User: One lysine on a helix of my target, a bacterial YdhG-like domain-containing protein, sits amid a cluster of nanobody side chains. How does the nanobody meet it and the surface around it?

Target: MRRAKPAGEKPPAKKTATKKAVSKNENKTQPTAASVEAFIDGVENETRRRDSRTLLTLMKKITGEPPKMWGASMIGFGKYRYKYESGREGEFFLTGFSPRAASLSVYILPGYEDNSDLLAKLGKHKTGKSCLYINKLEDVDLGVLEKLIARSVAHMRKTYRV

Starting nanobody: QVQLQESGGGLVQPGGSLRLSCAASGSDFKAYLMGWYRQAPGKQREQVATILSDGLANYADSVKGRFTISRDNAKNTVYLQMNSLKPEDTAVYYCNALRLSYREGALDSWGQGTQVTVSS

In silico complex, binder last:
Amino acid sequence: MRRAKPAGEKPPAKKTATKKAVSKNENKTQPTAASVEAFIDGVENETRRRDSRTLLTLMKKITGEPPKMWGASMIGFGKYRYKYESGREGEFFLTGFSPRAASLSVYILPGYEDNSDLLAKLGKHKTGKSCLYINKLEDVDLGVLEKLIARSVAHMRKTYRV
Amino acid sequence: QVQLQESGGGLVQPGGSLRLSCAASGSDFKAYLMGWYRQAPGKQREQVATILSDGLANYADSVKGRFTISRDNAKNTVYLQMNSLKPEDTAVYYCNALRLSYREGALDSWGQGTQVTVSS
């Protein structure tokens, strides 16, 4: 089952490649761990900053991958490749999160179909296409969240053989 | 906090096998994400495998297919079965227990480590 990745935010497979002879294709694929820590340190809301560090530790242990910045505000773990029917390729992370002003986006990329039992037990959240919106980790059962993330990662690894 | 004690390390020839055990003392073992880490001389400690309370596991690429993590929640013990051992697997192996708390964040507990040496 292949699928171009949507989610409220899709992987940015954009056309800036028109100046293809010139620039910085590598900057889109491999941000460094140092910029992740500086980004989290710059999060103004103390609850979001604290919760970001908890998610950082959890997702690192679930995936065994270092955190990396993806785009301006997403912190991603691991990587998989996908291919549109047109032959265009993209990459995205296996799981990740983004601290926002009032909530955390937690990326559950396979979606929720096989996880309705866990979502019912999670606590206060909103669902988006490929992520959960959680105001703060205090609002949710951390053990349930851990299982949701781990199942999502396991699914992605199996589907994309990574 | 939980206290962790590793055992089962030793000297083994390349291609051999070892089984590490980590006994946890204290209650609430099921609340912990358990893991094995290793540190070779002069290198940073690296994650080898982790396992959730329900048995879902993750492995480093370097050990996939050779190592198996498991846990026995009734005995408060986590295991690492290491097969097809290579000299590159030589390290001190540490047990780790992670508990999440919304007040205190991610809380790690570590064992004292057990030496595994793979040498002909």

Reply: All structures and binding effects here are computed estimates, with no experimental test behind them. Numbering runs sequentially along each chain, not by an antibody scheme.

That lysine is target Lys61. It forms a salt bridge with binder Asp108 and hydrogen bonds with binder Tyr37 and Asn96, while binder Gln47 and Thr50 bond to its backbone. Nearby, CDR2 lies against target Glu146, Lys147, Ala150 and Arg151, and CDR3 covers target Thr57, Leu58, Glu138 and Leu142. This design is the baseline until a candidate improves on it.

User: What does L100F do? Leu100 in CDR3 rests on target Leu58 and Leu142.

Reply: This candidate is predicted to bind far worse, with no reliable placement on the target. The space between those leucines may suit a branched aliphatic chain better than a rigid ring.

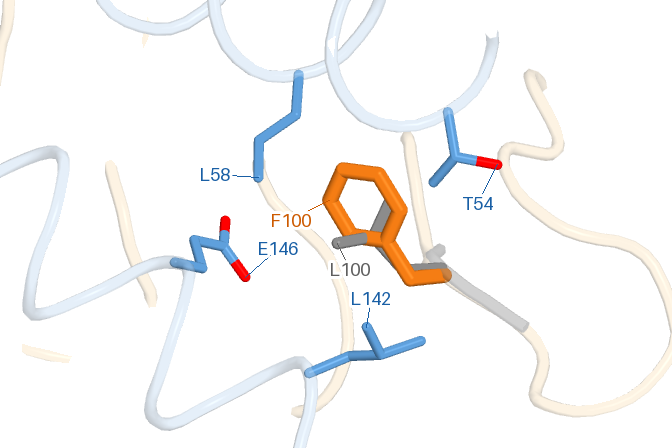
L100F is overlaid on the baseline pose near target Leu58 and Leu142, with the old side chain gray, the new one orange and target residues blue. Only one of the repeated predictions is pictured each time, with dashes for its possible hydrogen bonds; some don't hold up in repeat predictions, and the text doesn't count them.

User: And S53T/S101M? Ser53 in CDR2 grazes target Lys147, and Ser101 in CDR3 grazes target Leu142.

Reply: Predicted binding is far worse, and no dependable complex emerges. Added bulk may crowd the interface edge, but neither substitution can be singled out.

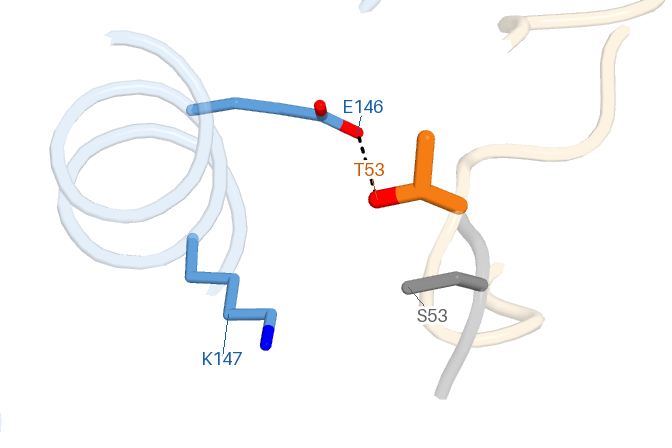
S53T is shown beside target Glu146 and Lys147.

User: What about A106Q, where the CDR3 alanine sits against target Thr57?

Reply: It is predicted to bind worse. Its placement is uncertain, though glutamine plausibly needs more room than the methyl group it replaces.

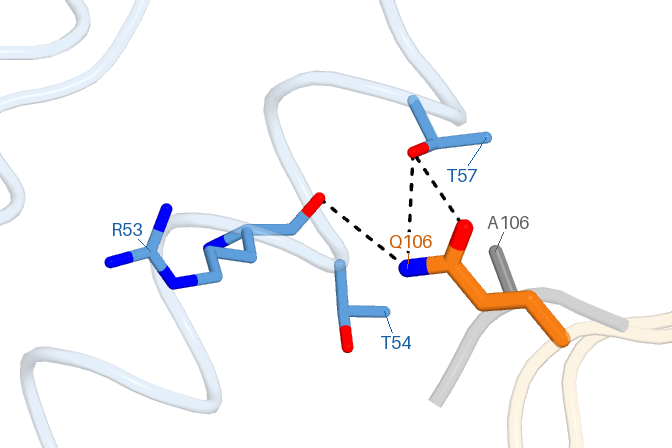
A106Q appears with target Arg53, Thr54 and Thr57.

User: How does S53I/L56G fare? In CDR2, Ser53 skims target Lys147, and Leu56 covers target Ala150 and Arg151.

Reply: The pair is predicted to bind far worse and has no settled pose. Glycine removes a packing side chain and isoleucine adds bulk, so either could be responsible.

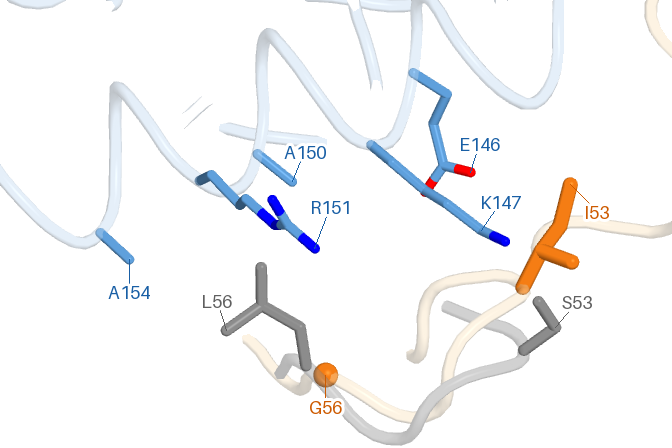
S53I and L56G are drawn near target Lys147, Ala150 and Arg151.

User: Leu33 in CDR1 only just reaches target Leu58, Lys61 and Glu146. What happens with L33E?

Reply: The candidate is predicted to bind worse. The nanobody takes a different pose, in which Glu33 forms a salt bridge with target Arg100. An acid may be uncomfortable beside target Glu146 in the original arrangement.

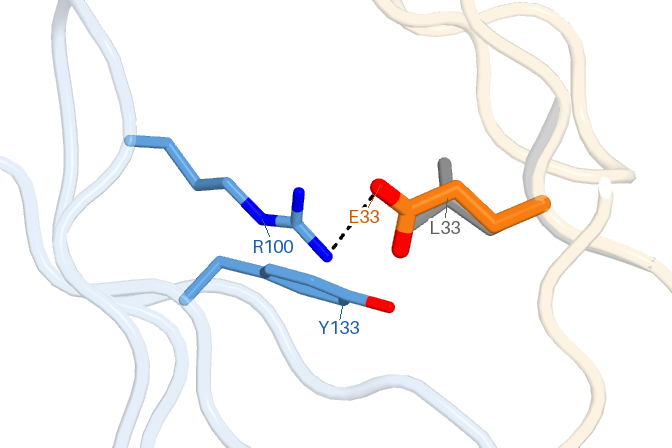
L33E is shown near target Arg100 and Tyr133, with the baseline overlaid on the new pose.

User: And L100K/A106K? Binder Leu100 contacts target Leu58 and Leu142, and binder Ala106 contacts target Thr57.

Reply: Together they are predicted to bind far worse, without a trustworthy pose. Burying charge where nonpolar groups sat is probably costly, although the two effects are not separated.

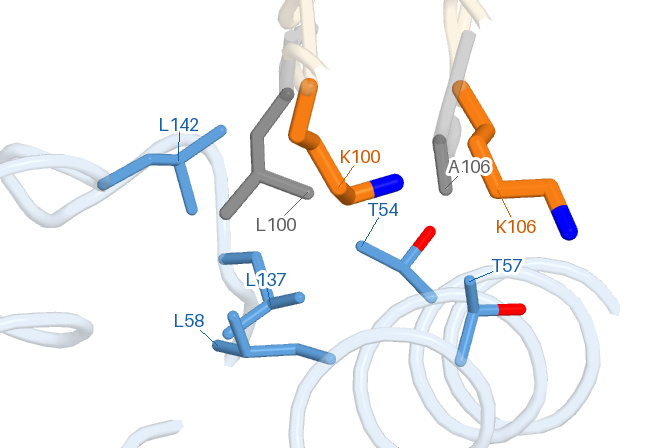
L100K and A106K are overlaid on the baseline pose near target Thr57, Leu58 and Leu142.

User: What of L33R/E104R? Binder Leu33 brushes target Leu58, Lys61 and Glu146, while Glu104 in CDR3 has no lasting contact.

Reply: This is predicted to bind far worse. No clear complex forms in the model, and the pair leaves open which arginine matters.

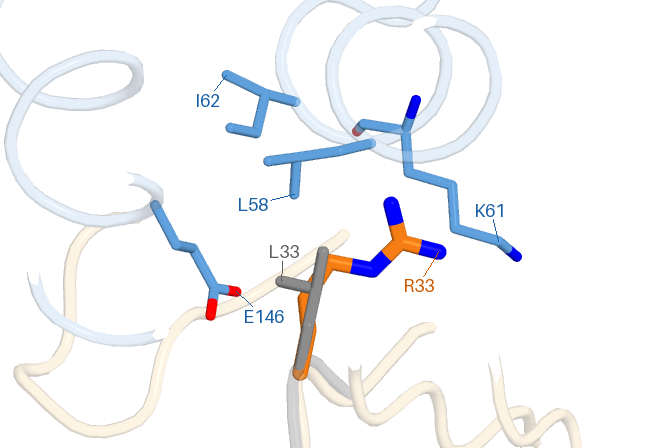
L33R from this pair is overlaid on the baseline pose near target Leu58, Lys61 and Glu146.

User: What does L33R do alone, replacing those same light contacts?

Reply: It too is predicted to bind far worse, again with uncertain placement, so this substitution suffices for a large loss. A long, positive side chain probably fits poorly beside target Lys61. Neither charge tried here is favored.

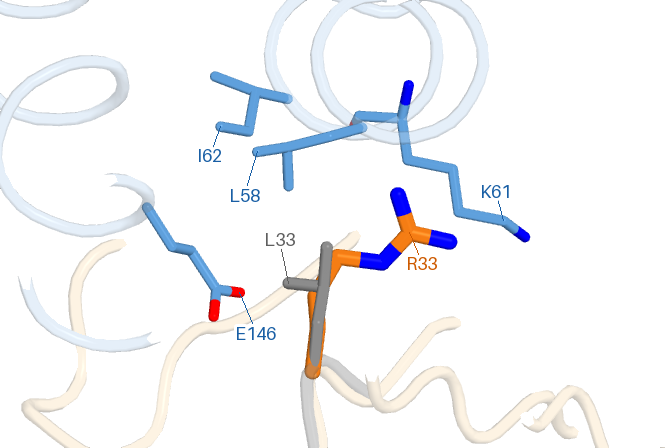
L33R alone is overlaid on the baseline pose near target Lys61, Ile62 and Glu146.

User: Leu98 in CDR3 lies against target Thr57 and Lys61. How about L98I?

Reply: The isomer is predicted to bind far worse and cannot be placed reliably. Isoleucine branches closer to the backbone, which suggests that shape matters here beyond hydrophobicity.

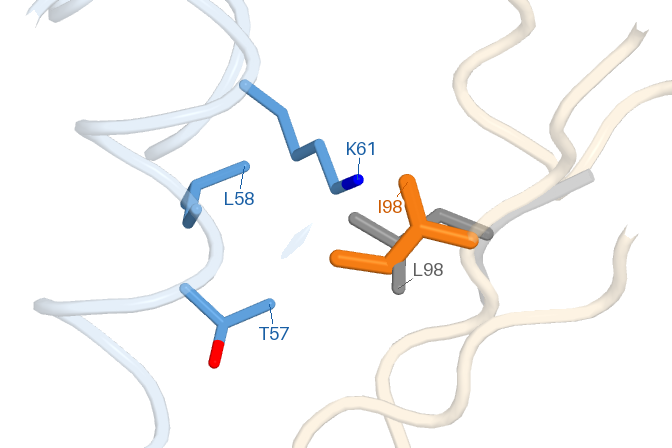
L98I is shown with target Thr57, Leu58 and Lys61.

User: What about D108T, at the CDR3 aspartate that pairs with target Lys61?

Reply: It is predicted to bind worse. Thr108 makes no steady contact, and binder Tyr37 loses its hydrogen bond to the lysine. Lys61 gains a backbone hydrogen bond with binder Leu33 and packing from binder Thr50, apparently too little to compensate.

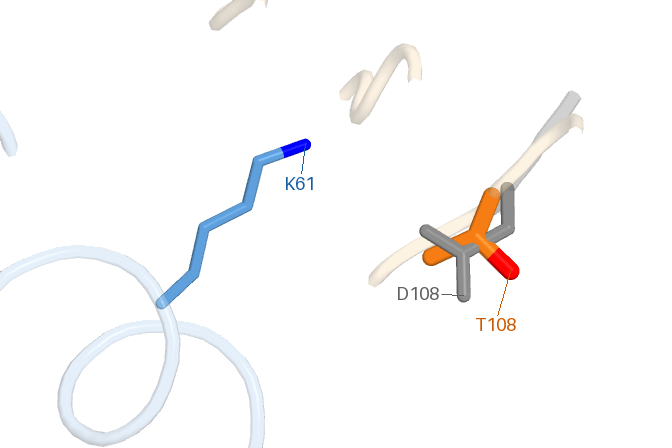
D108T is drawn beside target Lys61.

User: And L98E/A106Q? Both original binder residues touch target Thr57, and Leu98 also touches target Lys61.

Reply: This candidate is predicted to bind far worse, with no convincing pose. A106Q alone is already unfavorable, and trading leucine's packing for a charge likely adds to the loss.

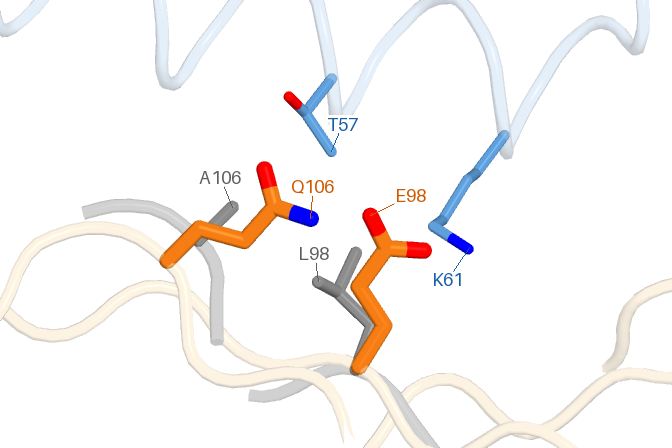
L98E and A106Q are overlaid on the baseline pose near target Thr57 and Lys61.

User: How does N58I/N96D compare? Asn58 in CDR2 hydrogen-bonds to target Arg157 and the backbone of target Ile62 and Thr63, while Asn96 in CDR3 bonds to target Lys61.

Reply: It is predicted to bind about as well, so the starting design remains the baseline. Asp96 makes a salt bridge to the lysine, and Ile58 trades its position's hydrogen bonds for packing against target Ile62. Other contacts shift: binder Gln47 gains a bond to the backbone of target Gly64, and binder Tyr37 loses its bond to the lysine. Gains and losses may cancel.

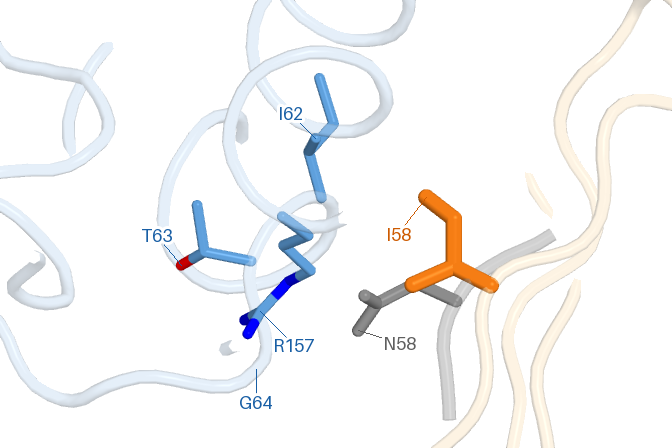
N58I appears with target Ile62, Thr63, Gly64 and Arg157.

User: What does L33M do, given the leucine's faint contact with target Leu58, Lys61 and Glu146?

Reply: It is predicted to bind better and becomes the baseline. Met33 nestles against target Lys61, Ile62 and Glu146. Its flexible chain seems to fill space that leucine leaves open, without the charge of glutamate or arginine.

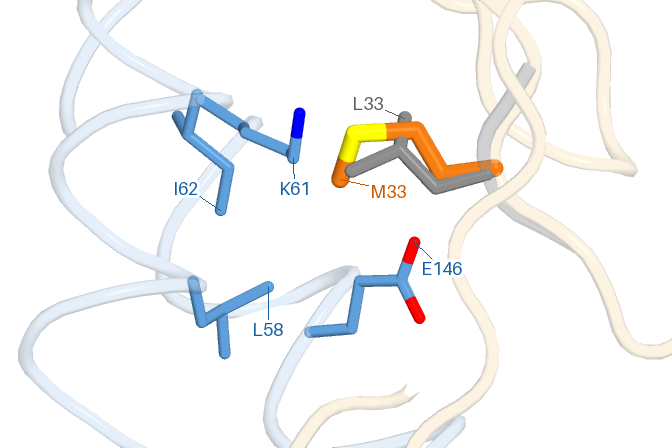
L33M is shown among target Leu58, Lys61, Ile62 and Glu146.

User: And Y102R/L107I in CDR3? Tyr102 leans on target Glu138, and Leu107 has no consistent partner.

Reply: The pair is predicted to bind better, and both substitutions join L33M in the baseline. Arg102 still lies against Glu138, while Ile107 makes no steady contact. Positive charge near that acid may help, but neither change is isolated.

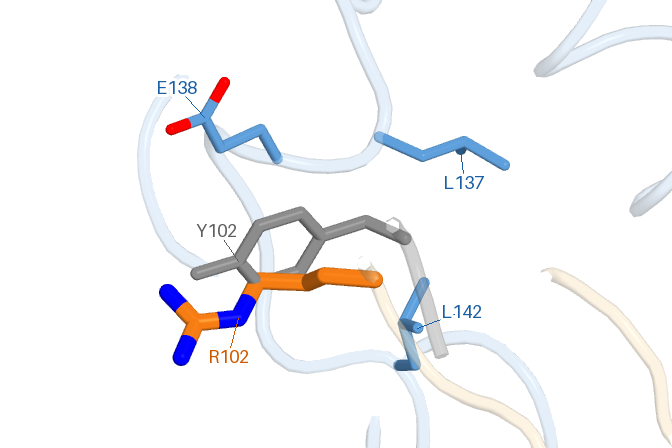
Y102R is drawn with target Leu137, Glu138 and Leu142.

User: What happens with D108S, at the salt bridge to target Lys61?

Reply: Predicted binding is far worse, and the pose is unresolved. As with threonine, a neutral hydroxyl seems a poor replacement for the negative charge.

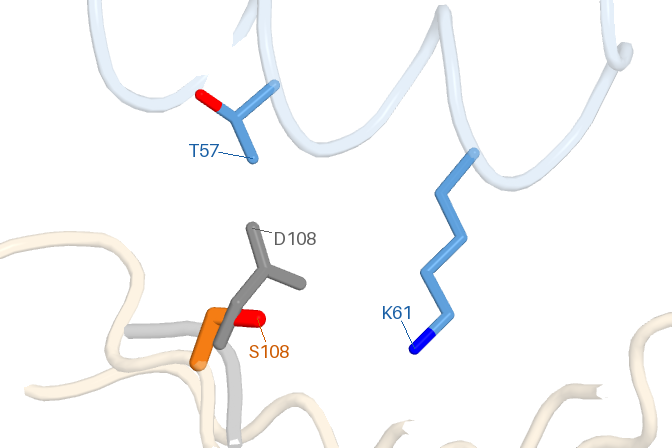
D108S is shown near target Thr57 and Lys61.

User: How about S53D? In this baseline, binder Ser53 has no stable target contact.

Reply: Predicted binding is essentially unchanged, so serine stays. Asp53 forms a salt bridge with target Lys147, but at the interface edge, competition from water may leave little net benefit.

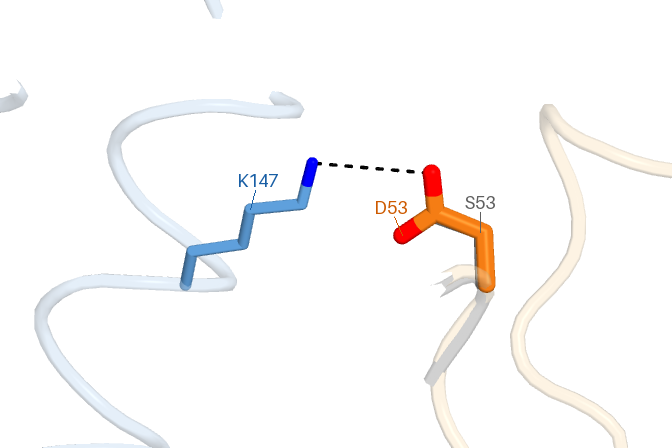
S53D appears beside target Lys147.

User: Leu52 in CDR2 rests on target Glu146, Lys147 and Ala150. What does L52I do?

Reply: This candidate is predicted to bind better and becomes the baseline. Ile52 keeps the same partners, while binder Thr50 gains packing against target Lys61. The different branching may seat CDR2 more snugly.

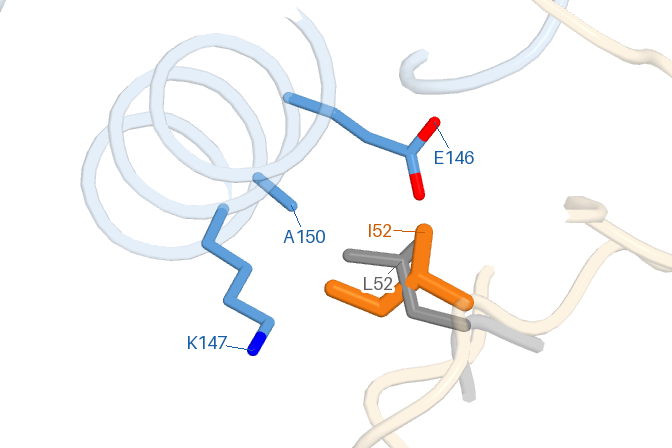
L52I is shown against target Glu146, Lys147 and Ala150.

User: And I52Y, replacing the isoleucine on those same three target residues?

Reply: It is predicted to bind far worse, with no credible pose, so isoleucine stays. The ring is probably too large for a spot that accommodates leucine or isoleucine.

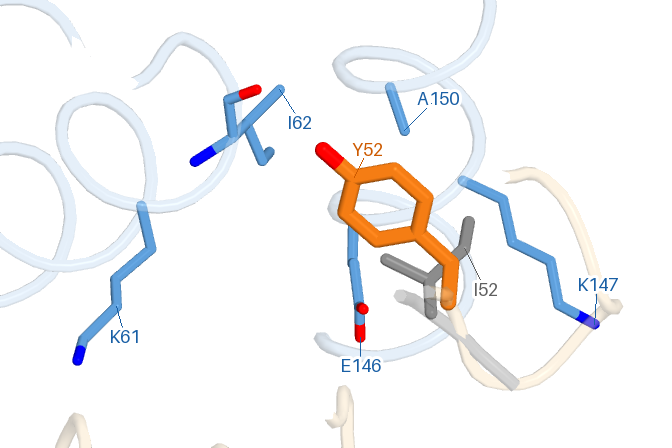
I52Y is drawn with target Lys61, Ile62, Glu146, Lys147 and Ala150.

User: Which design comes out best overall?

Reply: The one carrying L33M/L52I/Y102R/L107I, which is predicted to bind far better than the start and has a confidently modeled interface. In it, binder Arg102 also touches target Leu142 and hydrogen-bonds to the backbone of target Val140.

Its sequence is: QVQLQESGGGLVQPGGSLRLSCAASGSDFKAYMMGWYRQAPGKQREQVATIISDGLANYADSVKGRFTISRDNAKNTVYLQMNSLKPEDTAVYYCNALRLSRREGAIDSWGQGTQVTVSS

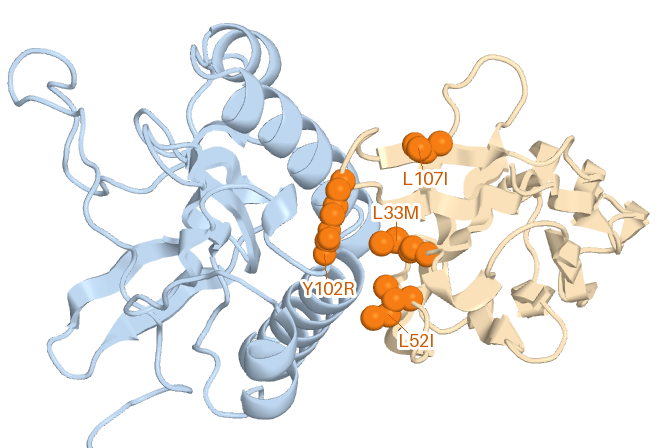
The whole complex shows the target in pale blue and the binder in pale orange, with side chains changed from the start as orange spheres.

User: So what does this target want from a binder?

Reply: The predictions favor enclosing target Lys61 with both polar and nonpolar groups. On the binder, that means an acid at 108, hydrogen bonds from Tyr37, Gln47, Thr50 and Asn96, and packing from Met33 and Leu98.

Around that center, they favor closely fitted aliphatic side chains: isoleucine at 52 against target Glu146, Lys147 and Ala150, leucine at 100 against target Leu58 and Leu142, and a small alanine at 106 by target Thr57. Binder Leu56, Asn58 and Arg102 extend the interface, though their individual value is not established.

They argue against aromatic rings at binder positions 52 and 100, charge at 33, isoleucine at 98, long side chains at 106 and losing the acid at 108. An added salt bridge does not by itself improve predicted binding.